# Shaping a minibinder against a LuxR-type helix-turn-helix domain

The target, an HTH luxR-type domain-containing protein from Pseudomonadota: MNDAFHVEPLSCREKEMLKSLFNGISNREIAGRLFVSENTVKFHLKNIYSKLGVGNRLQAINAARALRLID

The starting design, a 91-residue minibinder: DDDILDFLEKNDNDPNLADQILDLVDDAEENGETEDDVLSDLRAATHLFSPERIRKMRRIAKKVQDYAKENGLSASLRKAIRVLVKALALV

Computed backbone of the complex, before any changes:
Amino acid sequence: MNDAFHVEPLSCREKEMLKSLFNGISNREIAGRLFVSENTVKFHLKNIYSKLGVGNRLQAINAARALRLID
Amino acid sequence: DDDILDFLEKNDNDPNLADQILDLVDDAEENGETEDDVLSDLRAATHLFSPERIRKMRRIAKKVQDYAKENGLSASLRKAIRVLVKALALV
Repeated sequence: MNDAFHVEPLSCREKEMLKSLFNGISNREIAGRLFVSENTVKFHLKNIYSKLGVGNRLQAINAARALRLID
Repeated sequence: DDDILDFLEKNDNDPNLADQILDLVDDAEENGETEDDVLSDLRAATHLFSPERIRKMRRIAKKVQDYAKENGLSASLRKAIRVLVKALALV
């Protein structure tokens, strides 16, 4: 309980996917790496966006920097 | 989707960057994003978009726009592509 009281935690898969977005990895490549469809990737990304309070991948990438304290 | 990527590969584009362009188009279409929305988001993501990368993205996005015009893609998709092209020109 070190952060905001209403921030939903990301699952391990969601954190990995968010890290992939931060590194400029496309949905098609994420799908290949996880052995799932692109539609499945989009579904998980929408859940990530909701948990972060953002609306798209670019906003999620910017939020990822703040959450992970990544240089 | 596959047909656009085949077109772009035949034109010696960076396939990973082309895929990222298509992901941005999908977001813009789904969310009804404006030019100002996309421009603001691009500027905030400076760690991913060097001036050289933006120039490549402009080239790829214009090729996607040409493809969409020639192949009769949906009005919503063509609008999203136009939004992205305009935002990339202004960033």

The site is mostly helical. On the target, Phe22, Leu58 and Ile61 offer hydrophobic surface, loops around Gly24 and Asn56 offer polar groups, and Arg28, Lys46, Arg57 and Arg65 supply positive charge. Nothing here is measured: every structure and every change in binding comes from a model.

We make each set of swaps on the working design, the best so far, and compare the result with it.

## Helix 3 and the hydrophobic patch

We begin with p.Ala44Leu, which is predicted to bind about as well as the start. In binder helix 3, Ala44 only grazes the target's Asn62, while leucine rests against it. A greasy side chain probably earns little beside a polar amide, and we keep alanine.

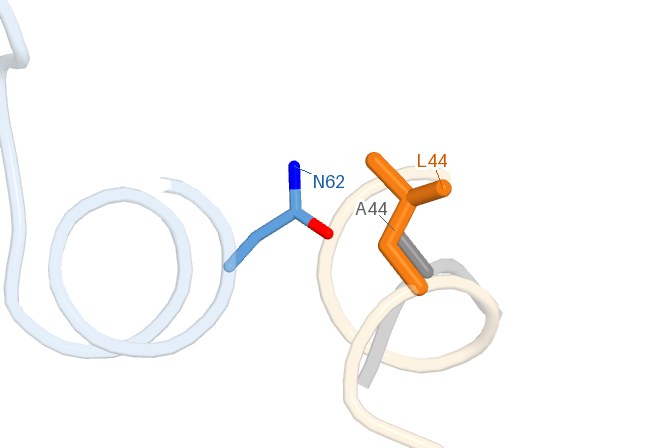
The p.Ala44Leu swap beside target Asn62, with the old side chain gray, the new one orange and target residues blue. The close-ups each come from a single predicted structure, whose polar contacts are dashed; the discussion ignores those that don't recur across predictions.

Pairing p.Leu42Arg with p.Leu48Arg brings a large predicted loss. These helix 3 leucines lie against the target's Leu58 and Ile61, respectively, and with two arginines the model cannot place the binder reliably. Charge is plausibly costly on this nonpolar surface, though the pair doesn't tell us which swap matters more.

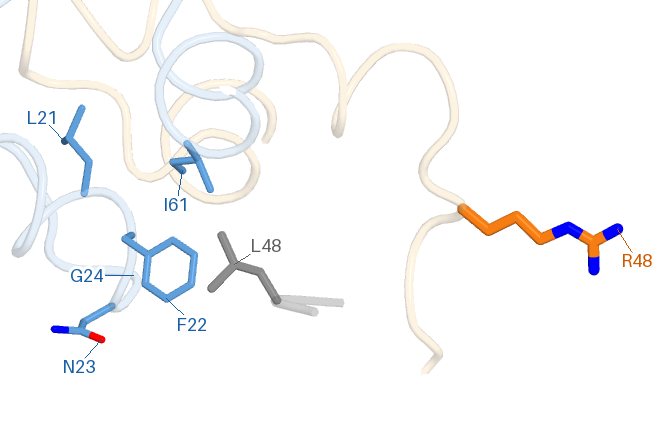
The p.Leu48Arg swap near target Phe22 and Ile61, with the variant laid onto the earlier design's pose.

The design with p.Asn16Leu and p.Asp41Glu underperforms badly in silico. Binder residue 16, in helix 2, skims the target's Glu29 either way, and Glu41 keeps aspartate's hydrogen bonds to the target's Asn56 and Gln59. Binder Leu48 gains contact with target Gly24, and binder Gln20 leaves target Ser26. Such small shifts don't explain the drop.

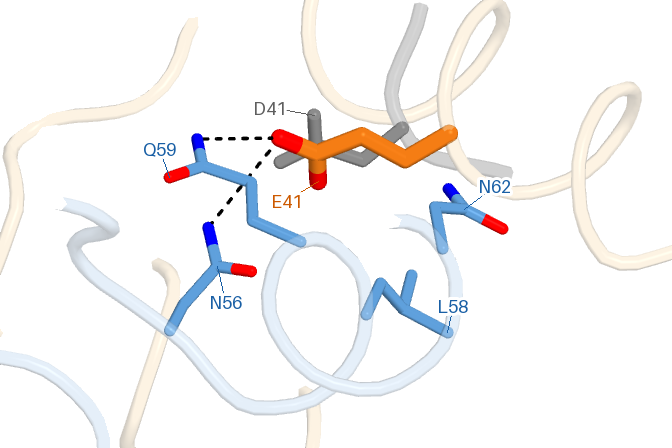
The p.Asp41Glu swap among target Asn56, Leu58, Gln59 and Asn62.

Alone, p.Leu48Arg is predicted to bind worse. Arginine still touches the target's Ile61, and now both leans on its Phe22 and hydrogen-bonds to that residue's backbone. However, binder Asp23 ends up near the like-charged target Glu38. This loss is milder than with two arginines, suggesting that Arg42 adds harm of its own.

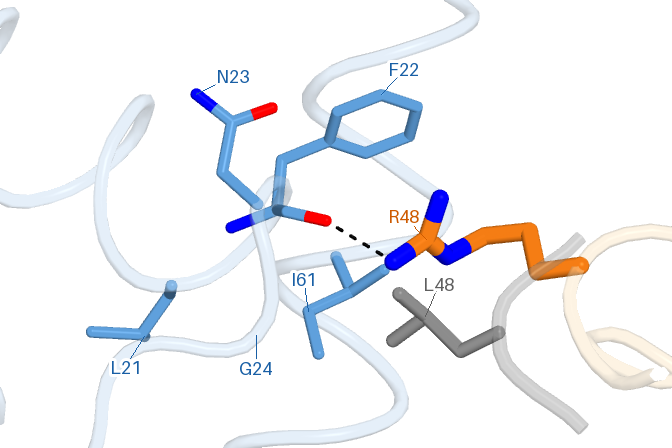
The p.Leu48Arg swap beside target Phe22, Gly24 and Ile61.

## Where helices 2 and 3 meet the target

Together, p.Gln20Phe and p.Leu48Thr give a predicted gain. In binder helix 2, Gln20 hydrogen-bonds to the target's Gly24 backbone and touches its Ser26. Phenylalanine trades those contacts for a ring lying across Gly24, Arg57 and Ile61, plausibly covering more nonpolar surface.

Binder Thr48 reaches the target's Phe22 as well as Ile61. Binder Asp27 gains a salt bridge to target Arg57, while binder Phe49 eases off target Leu58. We can't divide the credit, and both swaps enter the working design.

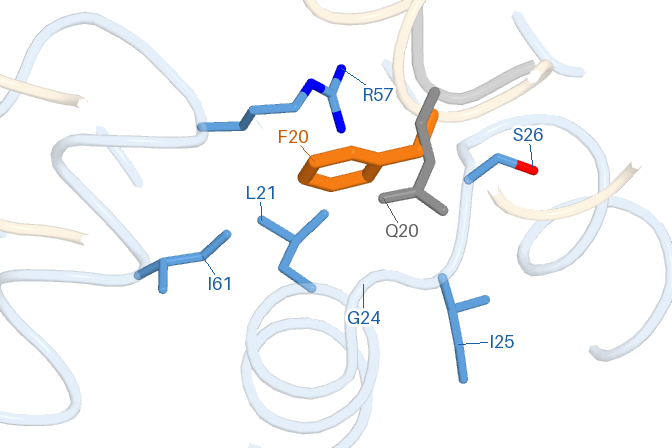
The p.Gln20Phe swap among target Gly24, Ser26, Arg57 and Ile61.

With p.Leu24Ser, the predicted loss is large. Leucine in binder helix 2 sits against the target's Arg57 and Leu58, whereas serine scarcely reaches Arg57. New hydrogen bonds appear elsewhere, including binder Asn16 to target Glu29, but they apparently cannot replace that hydrophobic bulk.

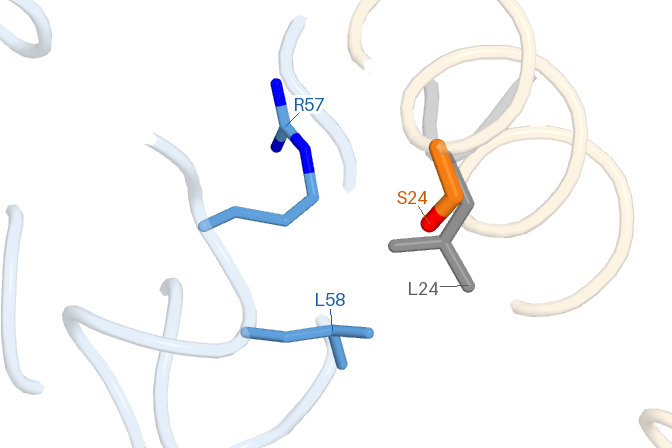
The p.Leu24Ser swap beside target Arg57 and Leu58.

Combining p.Asn31Ser and p.Ala45Met is predicted to make binding much worse. Shortening binder residue 31 in helix 2 removes its hydrogen bond to the target's Gly55 backbone. In helix 3, Met45 reaches the target's Leu58 and Ile61, but alanine's backbone hydrogen bond to Asn62 disappears, and binder Thr48 loses Ile61. The missing bonds, crowding by methionine, or both could be responsible.

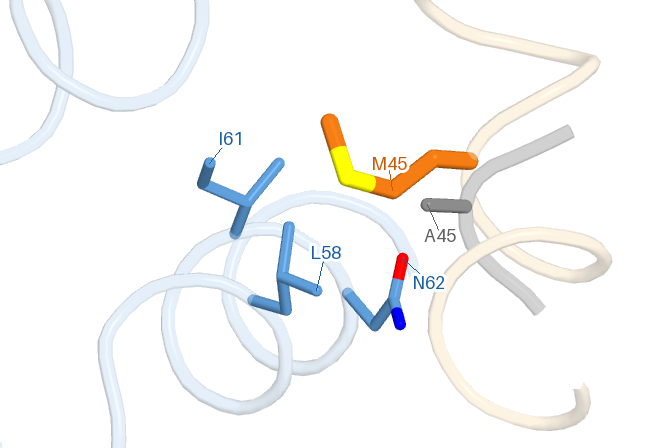
The p.Ala45Met swap near target Leu58, Ile61 and Asn62.

Next, p.Glu30Tyr with p.Thr48Leu underperforms in silico. In binder helix 2, tyrosine reduces glutamate's salt bridge with the target's Lys46 to simple contact. The restored Leu48 touches target Phe22 and Ile61, just as threonine does. Binder Asp27 also loses its bridge to target Arg57, so weaker charge pairing is a reasonable suspect.

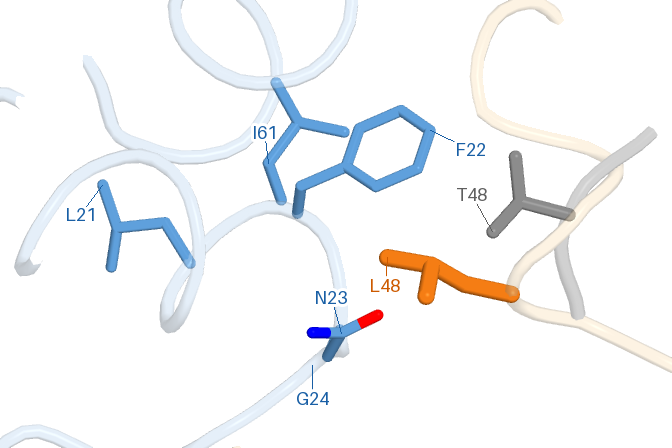
The p.Thr48Leu swap near target Phe22 and Ile61, with the old binder laid onto the new pose.

The pair p.Asp27Thr and p.Phe49His produces a steep predicted loss. The model no longer settles on a dependable pose. Asp27, in binder helix 2, normally touches the target's Asn56 and engages Arg57 through both backbone and charge, a pairing threonine cannot fully reproduce. Phe49, in a binder loop, only brushes the hydrophobic patch. Either swap could contribute.

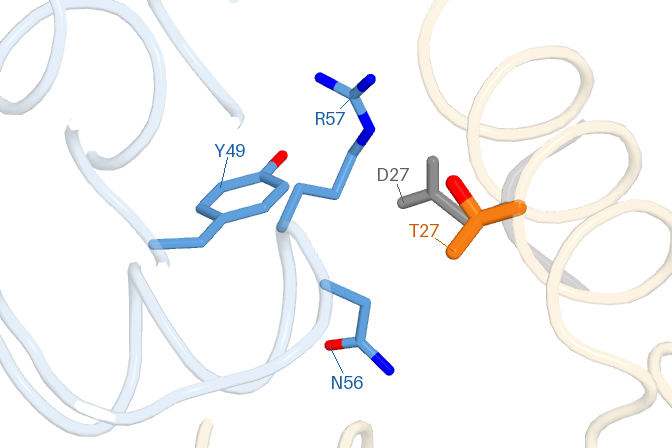
The p.Asp27Thr swap near target Tyr49, Asn56 and Arg57, with the variant laid onto the earlier design's pose.

## Helix 1 and the loop after helix 3

The single swap p.Leu5Asp outperforms the working design in silico. Leucine in binder helix 1 merely rests on the target's Arg28, whereas aspartate forms a salt bridge with it. Matching that positive charge is the likely benefit, and we carry Asp5 forward.

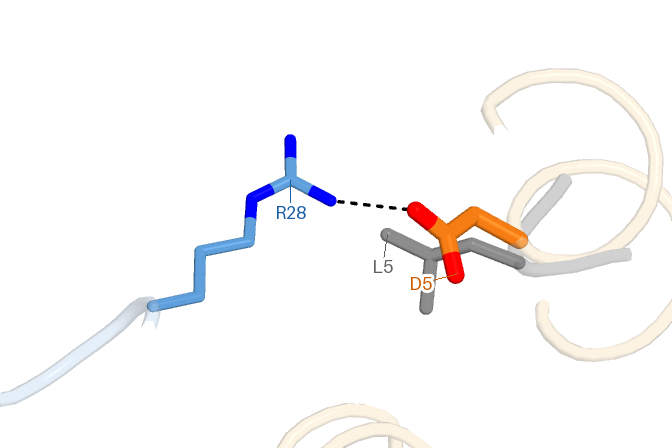
The p.Leu5Asp swap beside target Arg28.

By itself, p.Phe49His is predicted to bind far worse. Phenylalanine lightly touches the target's Phe22, Leu58 and Ile61, while histidine holds no lasting contact, and the bridge from binder Asp27 to target Arg57 goes too. Such light contacts hardly explain so much. Perhaps the hydrophobic ring also supports the binder's own fold.

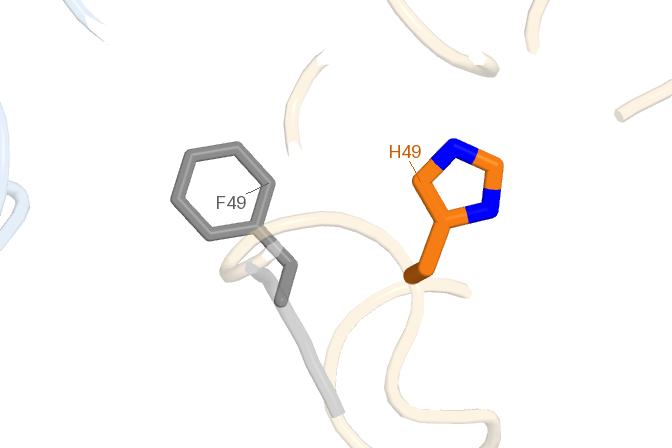
The p.Phe49His swap, with the old binder laid onto the new pose and no target residue close enough to draw.

## Around the target's Asn56 and Arg57

Taken alone, p.Asp41Glu leaves predicted binding essentially unchanged. Both acids hydrogen-bond to the target's Asn56 and Gln59, lie against Leu58 and Gln59, and make a backbone hydrogen bond to Asn62. This casts suspicion on p.Asn16Leu in the earlier pair, although the surrounding design has since changed. Asp41 stays.

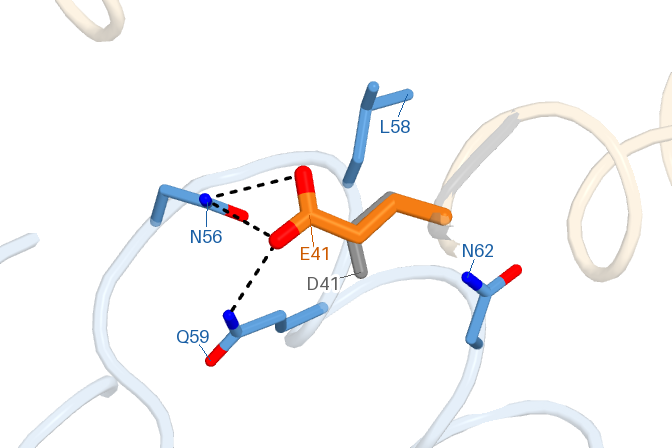
The p.Asp41Glu swap facing target Asn56, Leu58, Gln59 and Asn62.

For p.Phe20Trp with p.Asp23His, we see a large predicted loss. No trustworthy pose emerges. In binder helix 2, Asp23 ordinarily hydrogen-bonds to the target's Asn27 backbone and pairs with Arg57. Histidine removes that negative charge, while tryptophan may be too big for phenylalanine's place between target Gly24, Arg57 and Ile61. We can't separate the two effects.

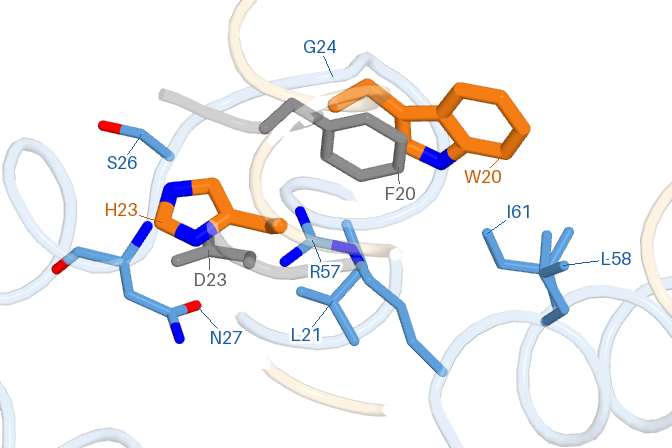
The p.Phe20Trp and p.Asp23His swaps near target Gly24, Asn27, Arg57 and Ile61.

A design carrying p.Glu33Tyr underperforms heavily in silico. From its binder loop, tyrosine keeps glutamate's hydrogen bond to the target's Asn56 and even adds contact there. Yet binder Asn31 loses its bond to target Gly55, and binder Asp23 approaches the like-charged target Glu38. The ring may be nudging its neighbours out of register.

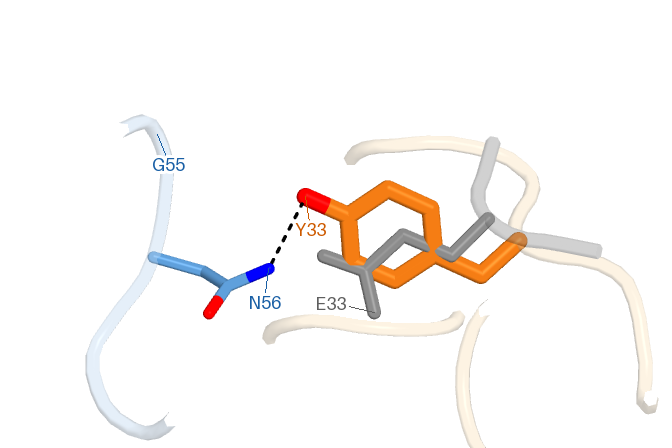
The p.Glu33Tyr swap beside target Gly55 and Asn56.

Together, p.Leu24Met, p.Asp41Leu and p.His47Asp are predicted to bind much worse. Binder Met24 keeps the target's Leu58 but lets go of Arg57. Leu41 stays against target Leu58 and Gln59 without aspartate's hydrogen bonds. In helix 3, Asp47 hardly reaches target Arg65, where histidine rested, so an opposite charge doesn't guarantee a bridge. Binder Phe20 also slips off target Ile61, leaving several possible causes.

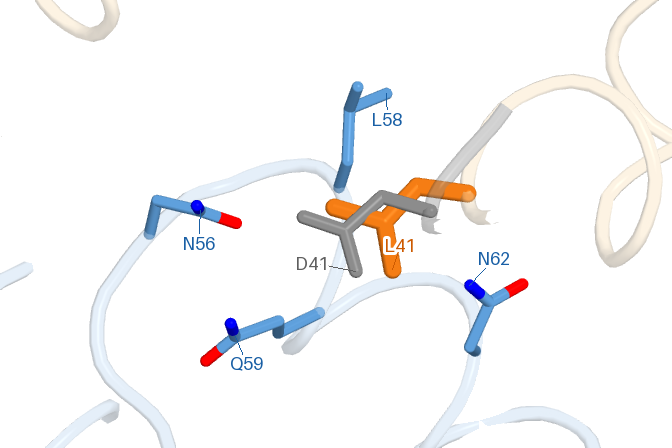
The p.Asp41Leu swap among target Asn56, Leu58, Gln59 and Asn62.

## Along the target's Leu58 to Arg65 helix

With p.Leu24Ile, p.Ala44Glu and p.Asp66Glu, we get a predicted gain. Binder Ile24 preserves leucine's contacts with the target's Arg57 and Leu58. Glu44 stays against target Asn62 and adds a salt bridge to Arg65, which neither alanine nor leucine could offer. Residue 66, in binder helix 4, has no persistent target contact in either form. The new bridge is an attractive explanation, but no swap is isolated, and all three join the working design.

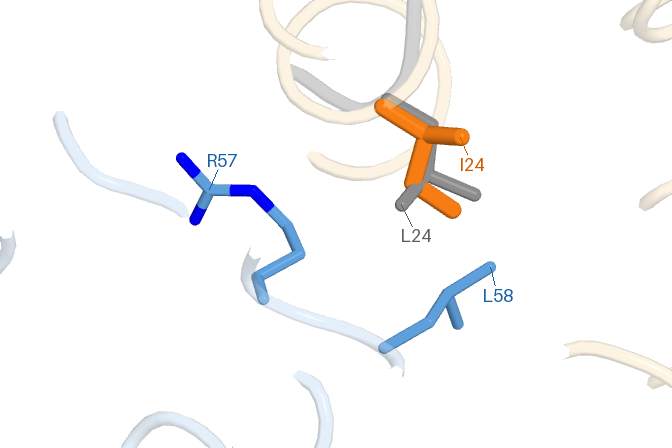
The p.Leu24Ile swap beside target Arg57 and Leu58.

The swap p.Asp41His makes no appreciable predicted difference. Histidine keeps the contacts with the target's Leu58, Gln59 and Asn62 but drops the hydrogen bond to Asn56. Binder Asp19 and Asp27 also lose their bridges to target Arg28 and Arg57, respectively, and the contacts don't reveal why this costs so little. We retain aspartate.

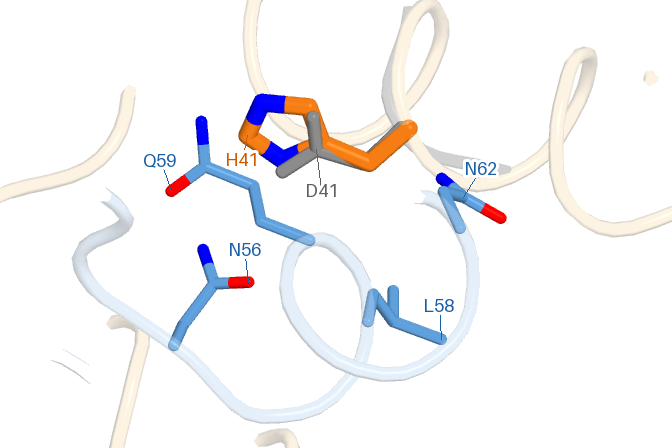
The p.Asp41His swap near target Asn56, Leu58, Gln59 and Asn62.

## What this target wants

The best design carries p.Leu5Asp, p.Gln20Phe, p.Leu24Ile, p.Ala44Glu, p.Leu48Thr and p.Asp66Glu. It is predicted to bind far better than the start, with a confidently modelled interface.

Its sequence: DDDIDDFLEKNDNDPNLADFILDIVDDAEENGETEDDVLSDLREATHTFSPERIRKMRRIAKKVQEYAKENGLSASLRKAIRVLVKALALV

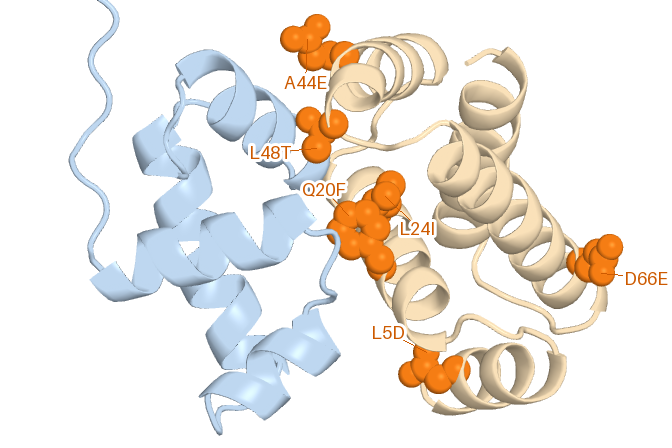
The whole final complex, with the target pale blue, the binder pale orange and side chains that differ from the start as orange spheres.

The predictions favor a hydrophobic centre. Binder Phe20, Ile24 or Leu24, Leu42, Thr48 and Phe49 cover the target's Phe22, Leu58, Ile61 and the flank of Arg57.

Around it, they favor acids that reach the target's positive charges: binder Asp5 and Asp19 for Arg28, Asp23 and Asp27 for Arg57, Glu30 for Lys46, and Glu44 for Arg65. Of these, only Asp5 is tested alone.

They also favor keeping the hydrogen bonds from binder Asn31 and Glu33 to the target's Gly55 and Asn56, and a small residue at binder position 45. Binder position 41 accepts aspartate, glutamate or histidine, each able to hydrogen-bond to the target's Gln59.

The clearest things to avoid in the binder, judging by single swaps in the model, are serine at 24, tyrosine at 33, arginine at 48 and histidine at 49.